A minibinder against a Lactococcus DUF1642 protein

A phenylalanine near the start of the chain lies amid a largely helical site on the DUF1642 domain-containing protein from Lactococcus, with aromatic and aliphatic neighbours around it and charged residues beyond them. A 63-residue minibinder meets this target mainly through its first and third helices. All structures and effects on binding described here are inferred by computation, not measured.

Target sequence: MKKFEEEFNYLIELSGKVLTGQIEAEKFETHRAIFLNEYGKKQHPEIPEVPQFVADWLDKKPLYTINSFIPVEIIGWSKKQTGYADLGMNINHLLKLKVNGYTVAKEKRFYLKNKLTGDCLARCLSRASSGLYVEVTEKWLTRKEQTSYQLSFTQQEIDSMETGSYEQIEVEE

Starting binder sequence: EMERVRIRALNRGEDFTRTAIEMGKIPEIVYRILDESKSKVRNAQSAFEIIDAYFDFYDKVLN

Co-folded model of the target and the binder:
Amino acid sequence: MKKFEEEFNYLIELSGKVLTGQIEAEKFETHRAIFLNEYGKKQHPEIPEVPQFVADWLDKKPLYTINSFIPVEIIGWSKKQTGYADLGMNINHLLKLKVNGYTVAKEKRFYLKNKLTGDCLARCLSRASSGLYVEVTEKWLTRKEQTSYQLSFTQQEIDSMETGSYEQIEVEE
Amino acid sequence: EMERVRIRALNRGEDFTRTAIEMGKIPEIVYRILDESKSKVRNAQSAFEIIDAYFDFYDKVLN
Repeated sequence: MKKFEEEFNYLIELSGKVLTGQIEAEKFETHRAIFLNEYGKKQHPEIPEVPQFVADWLDKKPLYTINSFIPVEIIGWSKKQTGYADLGMNINHLLKLKVNGYTVAKEKRFYLKNKLTGDCLARCLSRASSGLYVEVTEKWLTRKEQTSYQLSFTQQEIDSMETGSYEQIEVEE
Repeated sequence: EMERVRIRALNRGEDFTRTAIEMGKIPEIVYRILDESKSKVRNAQSAFEIIDAYFDFYDKVLN
């Protein structure tokens, strides 16, 4: 019997005990709240999450060559994830991810709020015949401009910019 | 698994109703609430809906 089904069965038995006065309603409601908080998560089997750079590599790398020419950053990630010191064990970890499947972890994103003005940084990448360039602004944007400008940034993007004058505010979603 | 959850909710609803009447609840009211719950449980398309229907039934009988 799955743990979810066992917990549900237990909870409905408790409801009868409230009715007969064998337990307090508050005790039942505590168990009910814990159960409701958890049961949505049990609709999805646990599938490993991997960072985007790992997912990109796993998608490109043919299965039959997986044990050759593995970038150091991929092996390093595997070592941190598993604790394995042995290369063969880390290759096996990567093999299982490719065969069994994975999901891509959502990168945390941040708004960059100017500490003095309170305005948020907006960035736009524009393409011209001479190449790609970046426009950066902190002005109030129209609704159309907001769809053309990048308002949230990953930690990697932030690290590549001069952002000392900005407060990082994590995007909740 | 959803069918096991559905059957359990229906069976427990019957037991709970009988006990509630024994404890002094008005039978006509409790059976009406039970019938509503049974319809929701039978028509549910997820375990979540079944669970929600059972707890709605519980709340109505006790409150």

Each variant is made from and compared with the working design, the best one so far. Edits always name binder residues.

Y58K replaces a helix 3 tyrosine that rests against target S15 and F28. The variant is predicted to bind more weakly and is set aside. It has no reliable modelled placement, so loss of the ring's packing is only a plausible explanation.

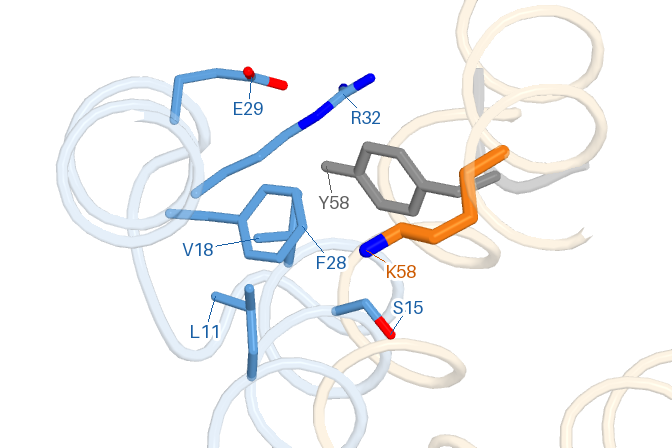
Y58K laid onto the earlier design's pose, with the old side chain gray, the new one orange and target residues, including S15, F28 and R32, blue. Here and below, any dashes link polar atoms that lie close in one sampled model; the text counts only contacts that most of the models share.

R8H/Y58N changes the same tyrosine along with a helix 1 arginine that hydrogen bonds to target N9 and touches I12. The modelled interaction gets weaker. No dependable pose emerges, and the cost cannot be divided between the edits.

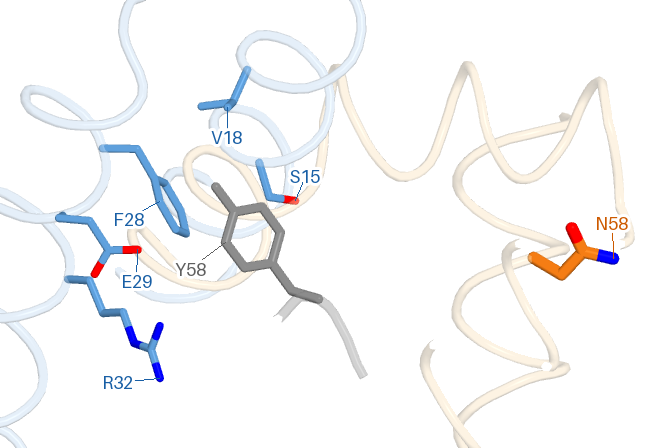
Y58N laid onto the earlier design's pose, near target S15, V18 and F28.

V5F/A20M enlarges two helix 1 residues, which touch target F8 and L19 respectively. Predicted binding weakens, and the binder's position is uncertain. Crowding at either spot could be responsible.

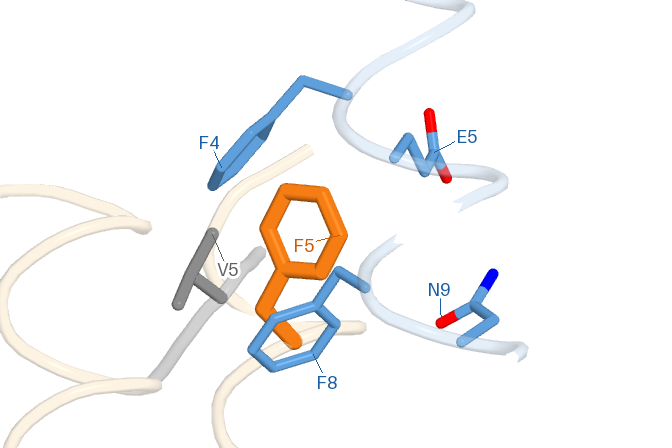
V5F with target F4, E5, F8 and N9.

D59R reverses the charge of a helix 3 aspartate that forms a salt bridge with target R32 but also lies near the like-charged E29. This variant is predicted to bind more weakly. Its contacts cannot be trusted, but the result suggests that pairing with target R32 matters more than relieving repulsion from E29.

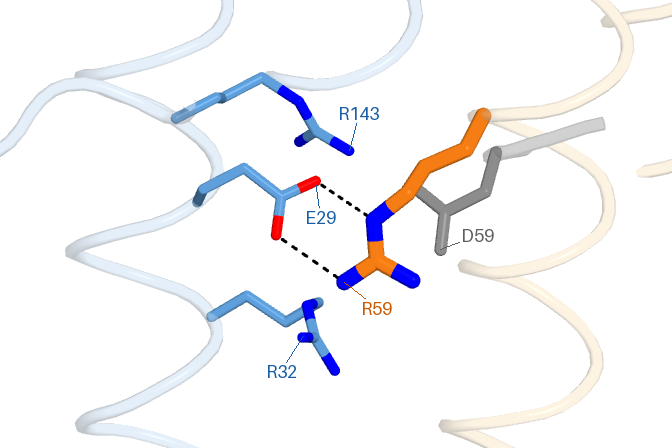
D59R with target E29, R32 and R143.

F16V shortens a helix 1 side chain that lies across target S15, G16 and L19. The modelled interaction gets weaker, with no well-defined pose. Glycine leaves an open patch on a helix, which a broad ring probably covers better than valine can.

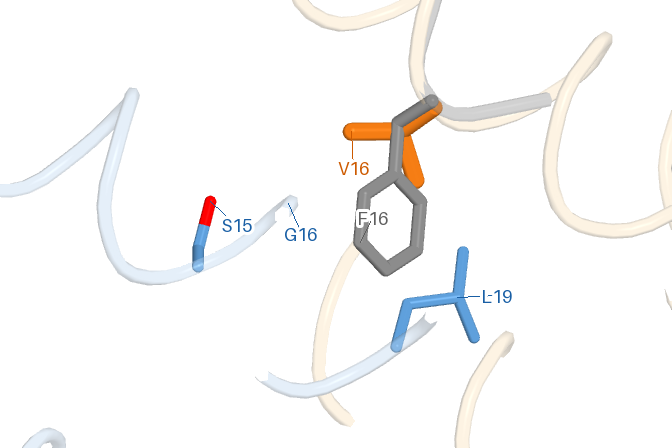
F16V with target S15, G16 and L19.

R8I puts a branched hydrocarbon in place of the arginine that contacts target N9 and I12. Predicted binding is about the same, so the starting sequence remains the working design. The isoleucine touches target F8 and N9. Hydrogen bonds from binder positions 8 and 12 disappear, perhaps offset by added packing here and elsewhere.

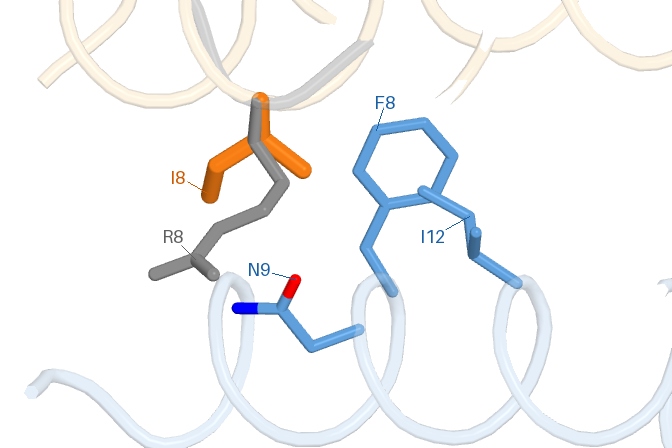
R8I near target F8, N9 and I12, with the old binder laid onto the new pose.

R12A trims a helix 1 arginine that touches target I12 and E13, hydrogen bonding to the backbone of the first and forming a salt bridge with the second. The variant is predicted to bind more tightly and becomes the working design. Alanine keeps the contact with target I12, while binder Y54 gains target F8 and binder F55 gains target F35. The smaller residue may let the helices settle together, which could outweigh polar bonds that must compete with water.

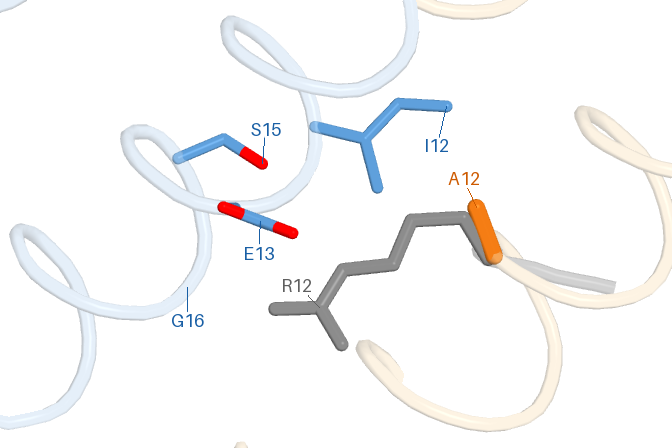
R12A with target I12, E13, S15 and G16.

I51A shrinks a helix 3 residue that faces target F4, F8 and F35. The modelled interaction gets much stronger, and the edit is carried forward. Alanine still reaches target F8 and F35. Binder F48 loses a backbone hydrogen bond to target Y39 but gains contact with F35, and binder E1 and R4 add packing against target M1 and E5. Isoleucine was probably too bulky for this cluster of rings, keeping its neighbours from seating fully.

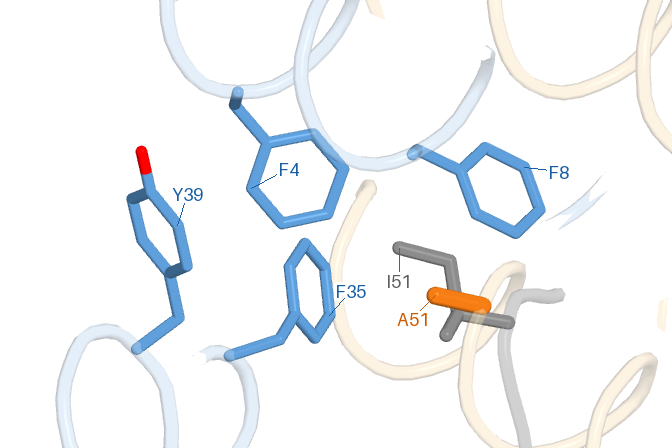
I51A with target F4, F8, F35 and Y39.

F55M/Y58I removes two rings from helix 3. Binder F55 now touches target F8, L11, F28, R32, F35 and L36, while binder Y58 touches target S15, V18 and F28. Predicted binding is weaker. Methionine retains only target R32 and F35, isoleucine misses target V18, and the salt bridge from binder D59 is lost. Thinner coverage of the hydrophobic surface is a likely cause, though neither edit is isolated.

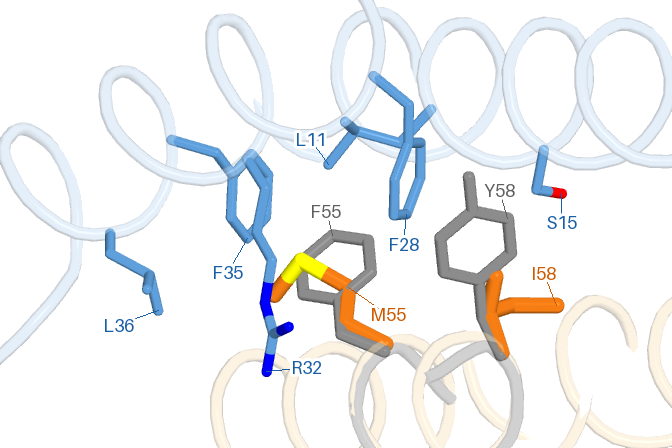
F55M/Y58I near target S15, F28, R32 and F35, with the old binder laid onto the new pose.

F48S/Y58F takes the hydroxyl off binder Y58 and replaces a helix 3 ring that spans target F4, F35, L36, Y39 and G40. The modelled interaction gets weaker. Binder F58 keeps the tyrosine's partners, whereas serine only grazes target F4 and Y39. That points toward position 48, without excluding a role for the hydroxyl.

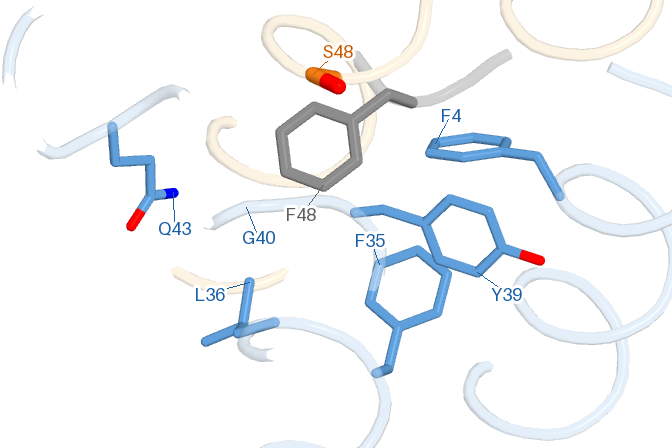
F48S with target F4, F35, L36 and Y39.

Y54F/F55W enlarges the well-surrounded ring at 55 and alters its neighbour, which lies against target F8 and I12 and hydrogen bonds to S15. The variant is predicted to bind far more weakly. Binder F54 keeps the packing but cannot make the bond. Tryptophan picks up target I12 and loses F35 and L36, and binder F48 also parts from target F35. The missing bond, an oversized ring or both may be to blame.

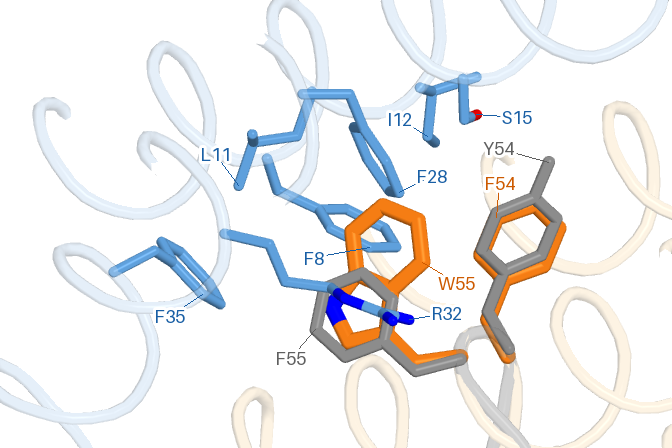
Y54F/F55W near target F8, I12, S15 and F35, with the old binder laid onto the new pose.

L62M changes a leucine near the end of helix 3 that only brushes target V18 and L19. Predicted binding is essentially unchanged, and leucine stays. Methionine makes fuller contact with target L19, apparently to little effect at this edge of the interface.

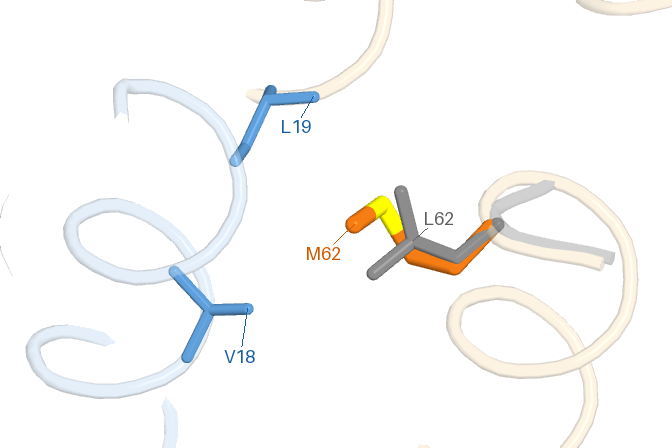
L62M with target V18 and L19.

Y58R puts a positive charge where tyrosine meets target S15, V18 and F28. The modelled interaction weakens. Arginine hydrogen bonds to target S15 and still touches F28, but loses V18 and sits close to target R32. Charge repulsion and poorer packing probably outweigh the new bond, in keeping with the lysine result.

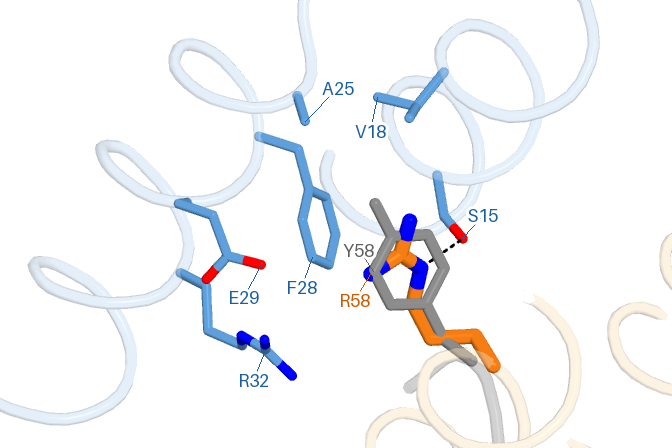
Y58R with target S15, V18, F28 and R32.

A20F/A51I enlarges two alanines, the first touching target L19 and the second target F8 and F35. Much weaker binding is predicted. Binder F20 stays on target L19 and binder I51 reaches target F4, but binder F48 loses target F35 and binder F55 loses target F8. Given the earlier effect of I51A alone, bulk at 51 is the likely main cause, although position 20 may contribute.

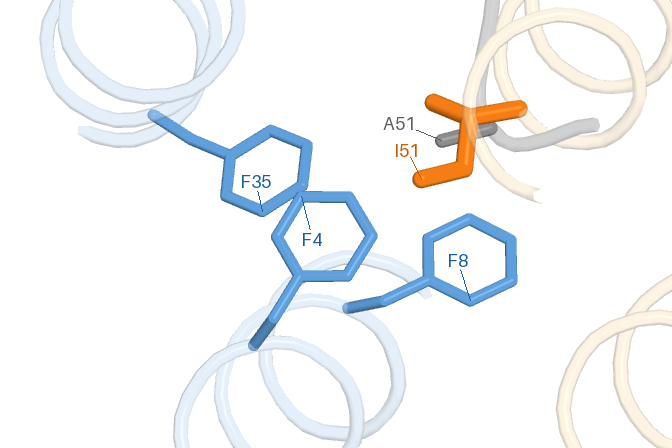
A51I with target F4, F8 and F35.

A20R/Y54R replaces the alanine beside target L19 and the tyrosine that contacts target F8, I12 and S15. The modelled interaction gets far weaker, and no credible arrangement of the complex is found. Burying charge against hydrophobic side chains is generally costly, which could apply at either position.

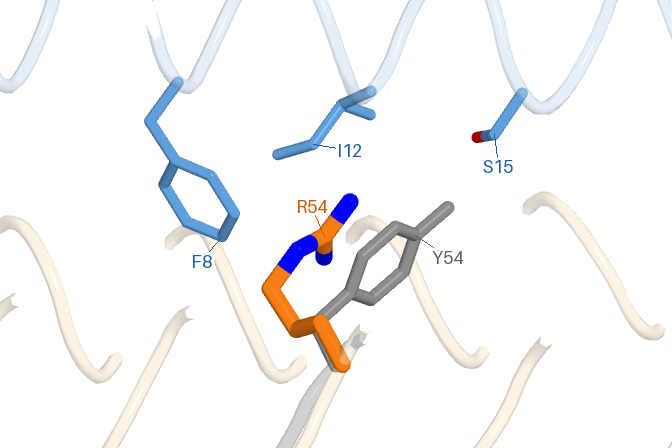
Y54R laid onto the earlier design's pose, near target F8, I12 and S15.

E1S/D52M changes two acidic residues. Binder E1, in the terminal loop, touches target M1, hydrogen bonds to the backbone of K2 and lies near the like-charged E5. Binder D52, on helix 3, has no consistent partner. The variant is predicted to bind more tightly, and both edits join the working design. Serine's backbone hydrogen bonds to target E5, and methionine skims target L36. Reduced repulsion from target E5 is a reasonable explanation, but neither edit can be credited alone.

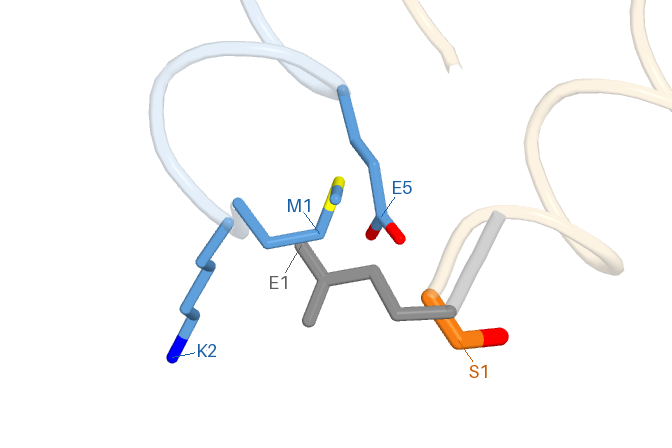
E1S with target M1, K2 and E5.

R8L replaces the arginine that hydrogen bonds to target N9 and leans on I12. The modelled interaction holds about level, so arginine is kept. Leucine makes only glancing contact with target E5, F8, N9 and I12. As with isoleucine, the hydrogen bond appears dispensable.

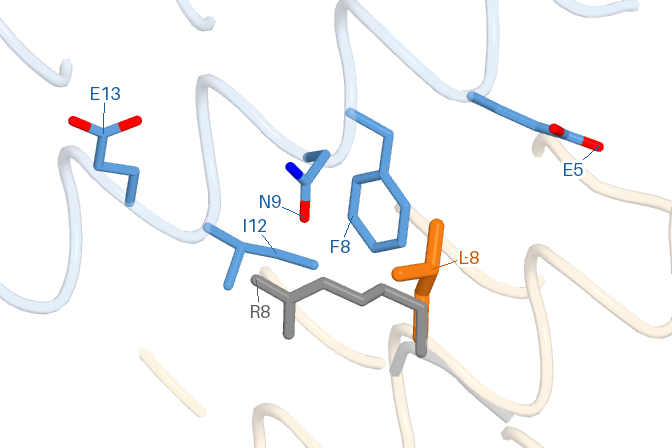
R8L with target E5, F8, N9 and I12.

A12G/A47P changes a helix 1 alanine touching target I12 and a helix 3 alanine touching target M1 and F4. This pair is predicted to bind more weakly. Proline keeps both partners, but glycine hardly reaches target I12, and binder F16 shifts from target S15 and L19 toward I12 and E13. Either replacement can unsettle a helix, and their effects are not separated here.

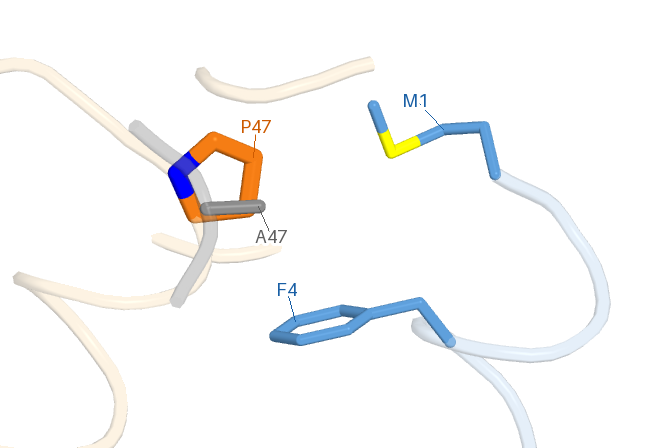
A47P with target M1 and F4.

The best design overall carries E1S/R12A/I51A/D52M. It is predicted to bind far more tightly than the start, and its interface is modelled with confidence.

Final binder sequence: SMERVRIRALNAGEDFTRTAIEMGKIPEIVYRILDESKSKVRNAQSAFEIAMAYFDFYDKVLN

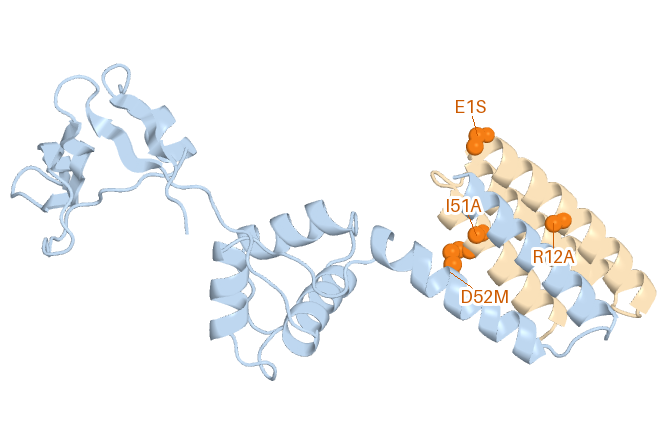
The final complex, with the target pale blue, the binder pale orange and side chains that differ from the start as orange spheres.

The predictions favor a binder that covers this target's hydrophobic face with aromatic rings and keeps the residues among them small. On helix 3, that means phenylalanine at 48 and 55 around target F35 and L36, tyrosine at 54 bonding to target S15, and tyrosine at 58 against target F28, although the evidence for 48, 54 and 55 comes from paired edits. Alanine at 51, facing target F8 and F35, gives the largest predicted gain. On helix 1, the favored residues are alanine at 12 against target I12 and phenylalanine at 16 over target G16 and L19.

At the edges, the predictions favor aspartate at 59 opposite target R32 and, taken together, neutral residues at 1 and 52. Position 8 tolerates isoleucine or leucine, and 62 tolerates methionine. They argue against bulk at 12 or 51, positive charge at 58 or 59 and removal of the interface rings, and less certainly against larger residues at 5, 20 or 55 and glycine or proline in the contact helices.